# Side-chain swaps in a minibinder against an AraC/XylS-type domain

A phenylalanine on one helix of the target lies at the centre of the binding site, approached by both helices of a 63-residue minibinder. The target is an HTH AraC/XylS-type domain-containing protein from Lachnospiraceae.

Target sequence: MLQMLDSHDNSLRLLGGMYWILETLIRTSSRRKPPKTGNLQEFYIHEAQMYIERHYNQNITVAQLANWCNLDRSYFGKIFKDTVLVTPQEYIIRYRINVACDLLKDTDLSIGDISAQVGYDNQLHFSRAFKKVMGISPRDWKKRNRIPAMTDSKE

Starting binder: MSRLEEIRSTLLRLYFAVYELEEEAARDPGGRPEARFYRRLRERLRSMIFAVPRAIAAERRSQ

In silico complex, binder last:
């Protein structure tokens, strides 16, 4: 890397100076405590969570998360579980279900439409995953958590 | 700690500091332009953090 940057040595030095200035500005902000020292493991997990946030509705795999972090899959899975306390696959499922809960609560979308929007290829798969995480079916959960201002008057 | 490792430590601190600014700005709908700026800065910091291990490996091989 450094040898490939011989013709760009000023660029690397400039970038270093810019980041020193940026750190100084952030550290001297009167509204903020100095940030805790970040470590590389926290960085990898945060990057994986951000990737999931952006791609949860697509087919994503643990291998894709590990590649995003430039890690082998086995090591990635270990540090993720050690930090987040669930596997990456379980985290993706829970993330999708949490988004589905918001859609059930805030919209009139059908269960089938919601399942597709959160990345499931069929509604039965979604309903089983939802019940496993939440303890009740999506339909029953919707009945309990619908916004009161939209109360059904058909009694 | 090598100079590259010190740079990585600094980049990691900046990454999380910028993330906190991004999150704070994103809480307020009026702060979305600032949140987008911080997101882009954090993404550049990510790229630099990933570049450091390759530079360290190259430095060690040349020794």
């Amino acid at each position: 890397m450094l040898q490939m940057l011989d013709s760009h040595d000023n660029s690397l030095r400039l970038l270093g100076g810019m980041y020193w200035i940026l750190e100084t500005l952030i550290r001297t902000s009167s509204r903020r405590k100095p940030p805790k020292t970040g470590n590389l493991q926290e960085f990898y997990i945060h990057e994986a969570q951000m990737y999931i946030e952006r791609h949860y509705n697509q087919n994503i795999t643990v291998a894709q998360l590990a590649n995003w972090c430039n890690l082998d899959r086995s090591y990635f899975g270990k540090i993720f579980k050690d930090t987040v306390l669930v596997t990456p696959q379980e985290y993706i499922i829970r993330y999708r279900i949490n988004v589905a809960c918001d859609l059930l609560k805030d919209t009139d979308l059908s269960i089938g439409d919601i399942s597709a929007q959160v990345g499931y290829d069929n509604q039965l798969h979604f309903s089983r995953a939802f019940k496993k995480v939440m303890g009740i079916s999506p339909r029953d959960w919707k009945k309990r958590n619908r916004i009161p201002a939209m109360t059904d008057s058909k009694e | 700690m090598s100079r590259l490792e010190e740079i990585r430590s600094t980049l990691l601190r900046l990454y999380f500091a910028v993330y906190e600014l991004e999150e704070e700005a994103a809480r307020d709908p009026g702060g979305r332009p600032e949140a987008r700026f911080y997101r882009r800065l954090r993404e550049r910091l990510r790229s630099m953090i990933f570049a450091v291990p390759r530079a360290i490996a190259a430095e060690r091989r040349s020794q």

All structures and outcomes here are computed predictions for the interface, and none is measured. Each mutant is built on and compared with the best design so far, called the baseline. Swaps always refer to the binder.

## Around target F43, E47 and W68

The first mutant combines R46K and A55G. Binder R46, on the second helix, rests against target F43, E47 and W68, forms a salt bridge with E47 and hydrogen-bonds to the W68 backbone; binder A55 has no lasting contact. Following these swaps, the binder is predicted to bind less tightly. It cannot be placed reliably on the target. Lysine may lack the reach of arginine, or glycine may loosen the helix.

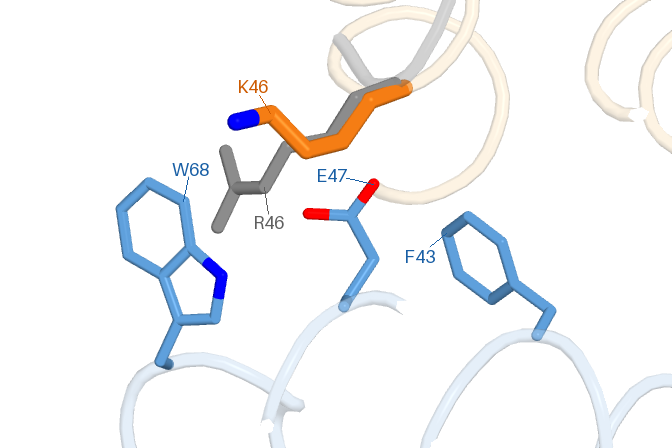
R46K beside target F43, E47 and W68, with the old side chain gray, the new one orange and target residues blue. In every panel, a dashed line is a polar contact in that particular model; the text follows the consensus of the predictions, so the two can differ.

R42M and R46L alter the same arginine and binder R42, which sits near the like charge of target R54. Predicted binding suffers greatly, and no dependable complex emerges. Any relief of repulsion is plausibly outweighed by leucine's inability to make the polar bonds of R46.

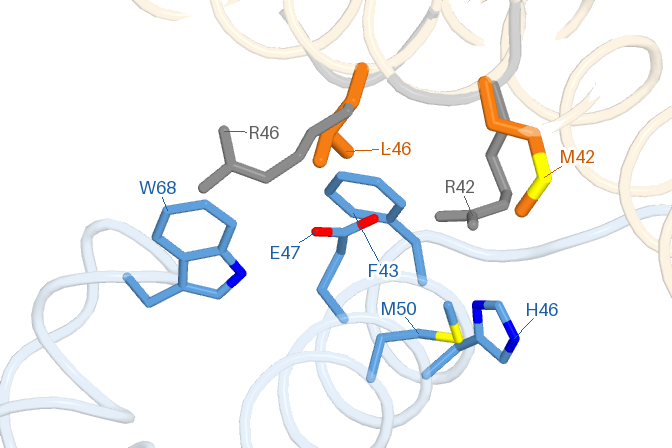
R46L and R42M laid onto the earlier pose, with target F43, H46, E47, M50 and W68.

L12W comes with M48Y. Binder L12, on the first helix, contacts target N39, L40 and F43, while binder M48 meets target L15 and Y19. This mutant should bind far less tightly than the baseline. Its placement is uncertain; either large ring could crowd the interface.

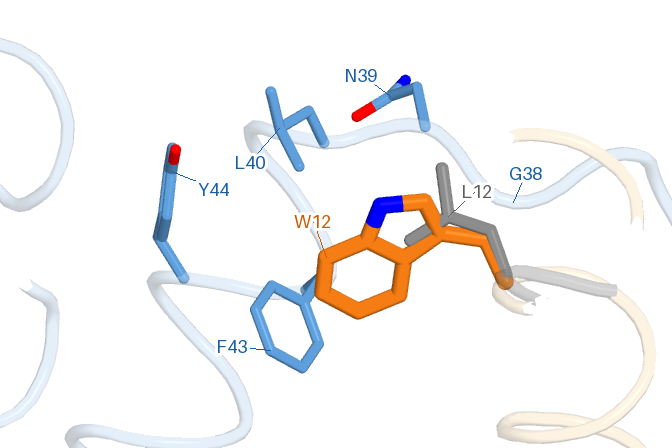
L12W laid onto the earlier pose, with target G38, N39, L40, F43 and Y44.

R46V alone changes the arginine spanning target F43, E47 and W68. After this swap, the binder is expected to show a large loss in affinity. Again there is no trustworthy pose, but here the effect belongs to position 46: short, uncharged valine presumably cannot bridge these partners.

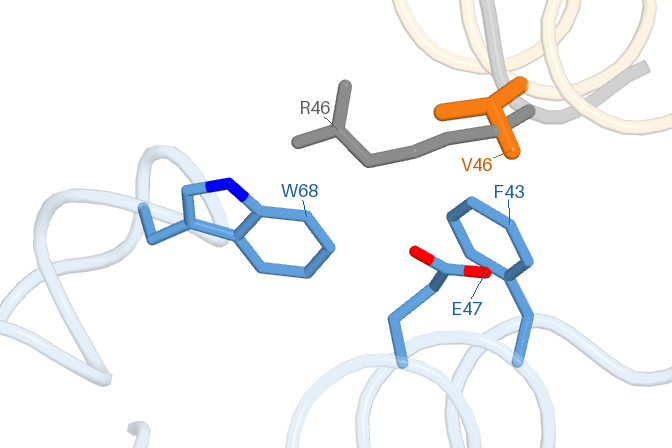
R46V with target F43, E47 and W68.

## Target R32, L40 and the N70 patch

E24Q and A55L replace binder E24, which forms a salt bridge with target R32, and the non-contacting A55. The predicted result is essentially no change from the baseline. The binder repositions, and neither new residue holds a contact, suggesting that this salt bridge is dispensable.

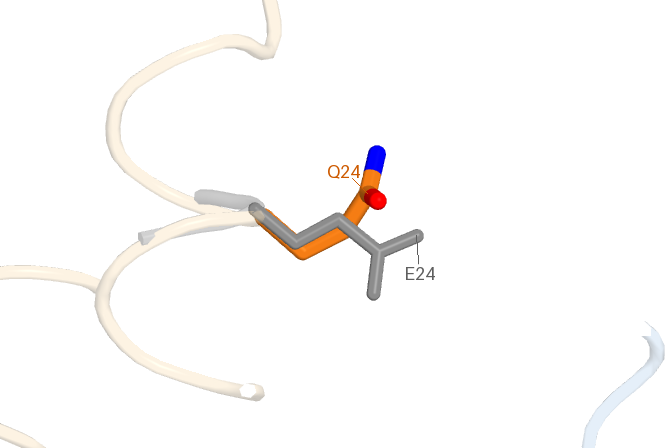
E24Q, with the old binder laid onto the new pose and no target residue near enough to draw.

R8Q is paired with F50L. Binder R8 lies against target L40, and binder F50 against target F43, Y44, C69 and N70. All told, this mutant is predicted to bind more strongly, and both swaps enter the baseline. Q8 only grazes L40, while L50 keeps all the ring's partners except Y44. As the binder resettles, its A17 leaves target I26 and its L41 leaves target L22. The contacts do not explain the gain, though a smaller hydrophobic side chain may sit more comfortably here.

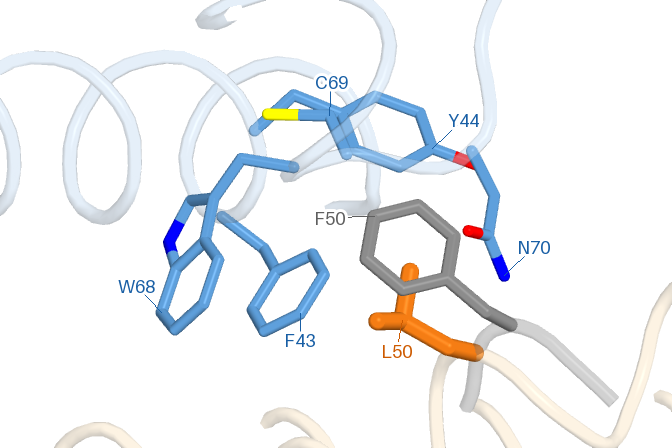
F50L with target F43, Y44, W68, C69 and N70.

S2T changes a binder loop residue with no persistent target contact. Following it, the binder should bind about as tightly as the baseline. T2 also stays clear of the target, which probably accounts for the result, although the binder moves and its L14 gains a contact with target Y19.

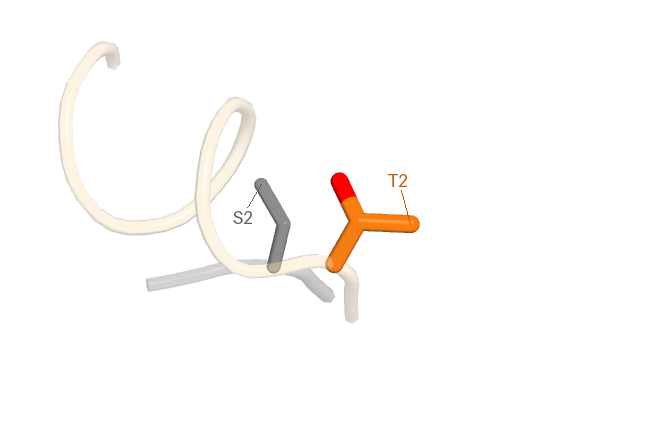
S2T, with no target residue near enough to draw.

E24T and R46K alter the binder's salt-bridge partners for target R32 and E47, respectively. Modelled binding suffers greatly. T24 hydrogen-bonds to R32, and K46 retains F43 and the E47 salt bridge but loses W68, backbone bond included. In the altered pose, binder L50 leaves target C69, and new contacts with target Y19 and L22 do not compensate. Although T24 may contribute, positive charge alone seems insufficient at position 46.

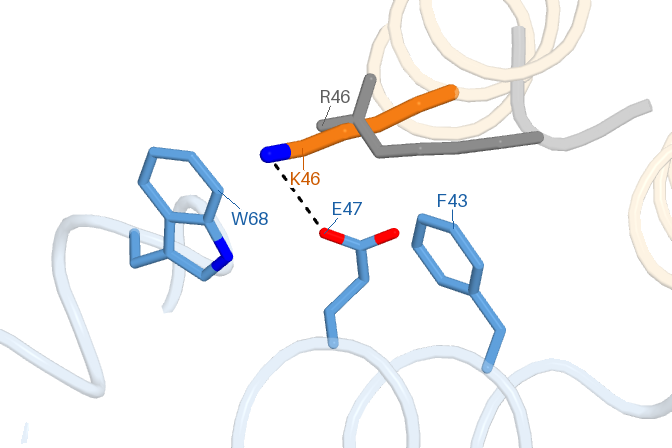
R46K with target F43, E47 and W68.

Q8V replaces the binder glutamine that brushes target L40. This mutant should bind less tightly than the baseline. V8 makes no stable contact, and the binder moves. So faint a lost contact explains little, but β-branched valine also suits a helix less well than glutamine.

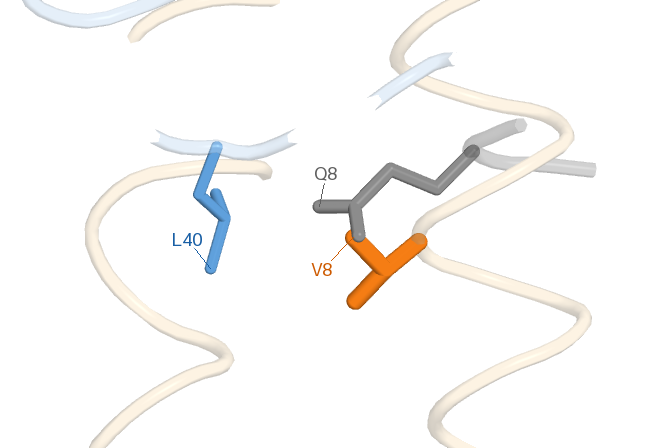
Q8V with target L40.

## The target loop around P35 and its surroundings

F16H alters a binder ring that lies across target G38, E42, F43 and H46. After this swap, the binder is predicted to lose much of its affinity. No reliable pose remains. Histidine is smaller and more polar, so this surface probably requires a hydrophobic ring.

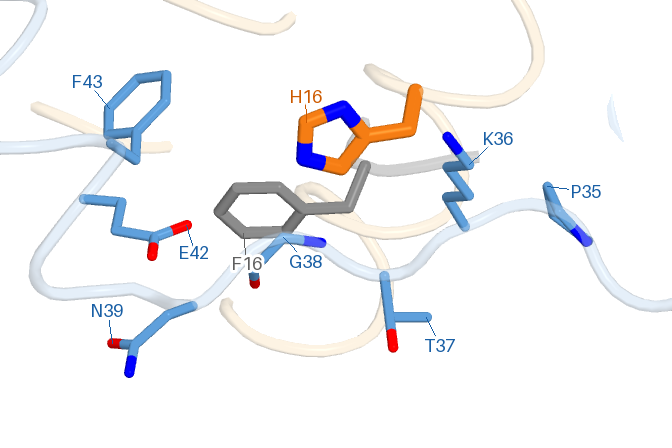
F16H with target P35, K36, T37, G38, N39, E42 and F43.

E20K and E43K reverse two binder charges. E20 skims target P35, and E43 has no consistent partner in this baseline. The prediction is a step down in binding. The binder repositions, K20 is out of contact and K43 lies near target R54. Repulsion there is a likely contributor, although the swaps are not separated.

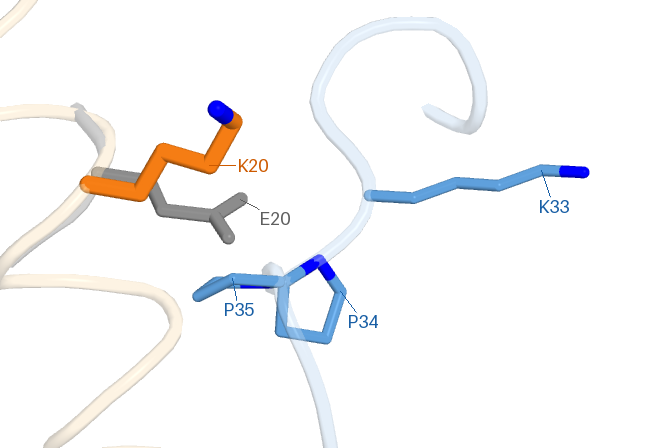
E20K, with the old binder laid onto the new pose, beside target K33, P34 and P35.

E24V and L50F replace the binder glutamate paired with target R32 and the leucine touching target F43, C69 and N70. All told, this mutant is expected to bind more weakly. V24 has no partner, while F50 regains Y44. Since the R32 salt bridge was lost earlier without evident cost, the result hints that leucine suits position 50 better, but valine could also be responsible.

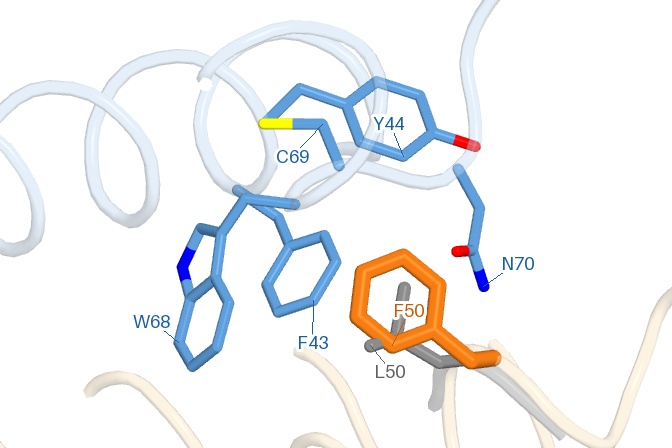
L50F with target F43, Y44, W68, C69 and N70.

A17Y enlarges a binder residue that only just reaches target P35. Following this swap, the binder is predicted to bind more tightly, and Y17 joins the baseline. The ring contacts target L25, R32, K33, P34 and P35. Elsewhere, binder L4, T10 and F37 gain target S11, M18 and T28, respectively. Tyrosine apparently fills space that alanine leaves open, offering a flat face to the prolines and leucine.

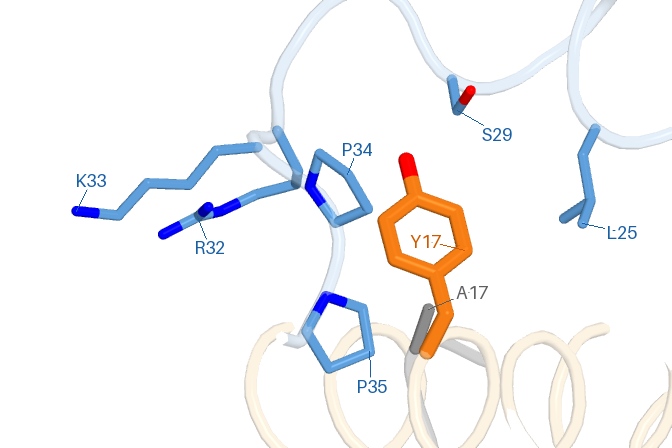
A17Y with target L25, S29, R32, K33, P34 and P35.

## The flanks of target F43

R46Q is combined with I49V. Binder R46 links target F43, E47 and W68, and binder I49 also leans on F43. Predicted binding suffers greatly. V49 still meets F43, and binder I7 gains target S11. Q46 keeps F43 and hydrogen-bonds to E47, but the salt bridge and the W68 contacts disappear. These losses are the likelier cause, in line with the other swaps at position 46.

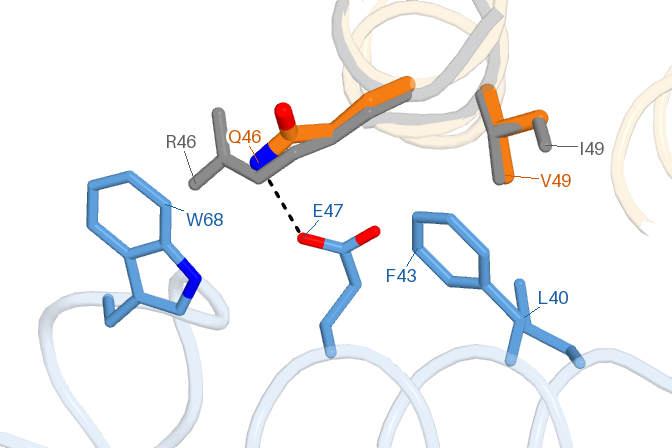
R46Q and I49V with target L40, F43, E47 and W68.

F37I accompanies L50N. Binder F37 touches target T24 and T28, and binder L50 touches target F43, C69 and N70. This mutant should bind far less tightly than the baseline. I37 loses contact, N50 only brushes F43, Y44 and N70, and binder Y17 parts from target R32 and P34. Both swaps reduce nonpolar contact, so either could be responsible.

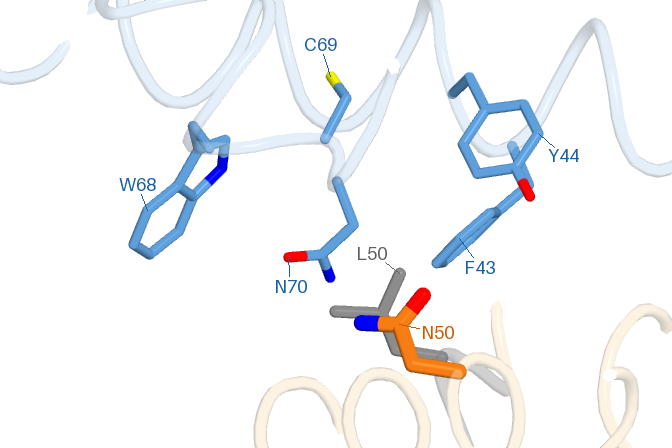
L50N with target F43, Y44, W68, C69 and N70.

L12I is paired with P53T. Binder L12 contacts target N39, L40 and F43, and binder P53 grazes target Y44. After these swaps, the binder is expected to gain affinity, and both are carried forward. I12 trades F43 for G38, while T53 lightly touches L40 and Y44. Binder L4, I7 and Y17 lose target S11, L15 and R32, respectively. Isoleucine may fit the loop better, or removing proline may relax the second helix; the contacts cannot decide.

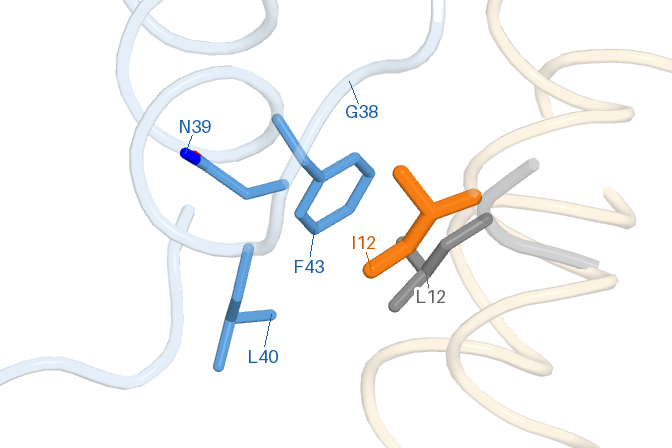
L12I with target G38, N39, L40 and F43.

R13E and L50K change binder R13, which has no regular partner, and L50, now against target F43 and N70. The prediction is a large regression from the baseline. E13 skims target P35. K50 gives up the leucine's contacts and hydrogen-bonds to the target W68 backbone, while binder R46 loses its own bond there. The binder moves, and its Y17 leaves target L25. Lysine may compete with R46, although E13 could share responsibility.

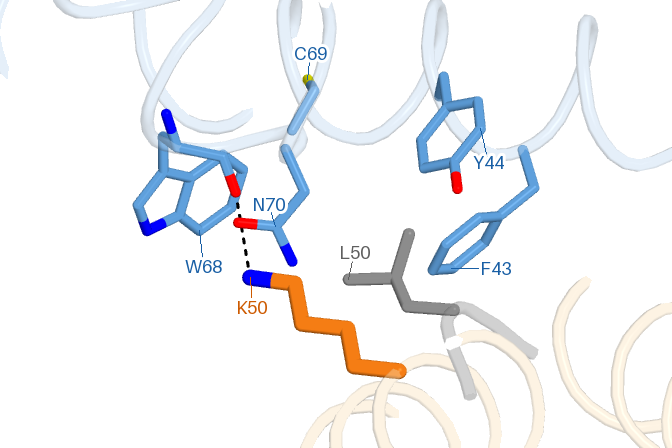
L50K with target F43, Y44, W68, C69 and N70.

## What the target favors

The best design carries R8Q, L12I, A17Y, F50L and P53T. It has a confidently modelled interface and is predicted to bind far better than the starting binder.

Final binder: MSRLEEIQSTLIRLYFYVYELEEEAARDPGGRPEARFYRRLRERLRSMILAVTRAIAAERRSQ

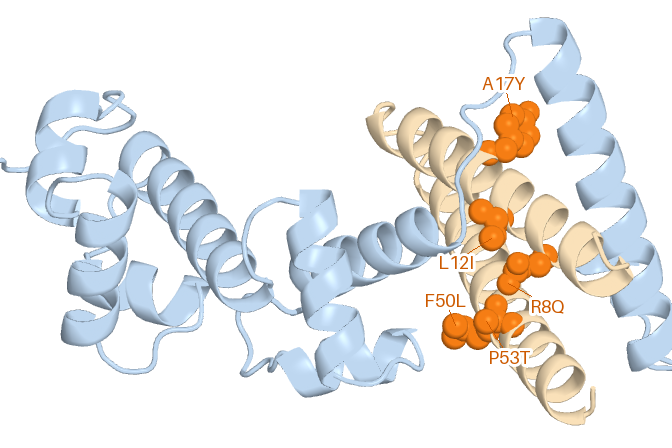
The final complex, with the target pale blue, the binder pale orange and side chains that differ from the start as orange spheres.

The predictions favor a largely hydrophobic cover for target F43, supplied by binder Y15, F16, I49 and L50 together with R46. Arginine at position 46 pairs with target E47 and reaches the W68 backbone, and every mutant lacking it fares worse. Binder Y15, never varied, adds hydrogen bonds to target H46 and E47. Phenylalanine is preferred to histidine at binder position 16, and tyrosine to alanine at 17, beside target L25 and P35. On evidence from paired swaps, binder positions 12 and 50 suit medium aliphatic side chains, isoleucine and leucine respectively.

The predictions disfavor replacing binder R46, even with lysine, and placing valine at binder position 8. More tentatively, they argue against polar or charged residues at binder position 50, large rings introduced together at 12 and 48, and added positive charge near target R54.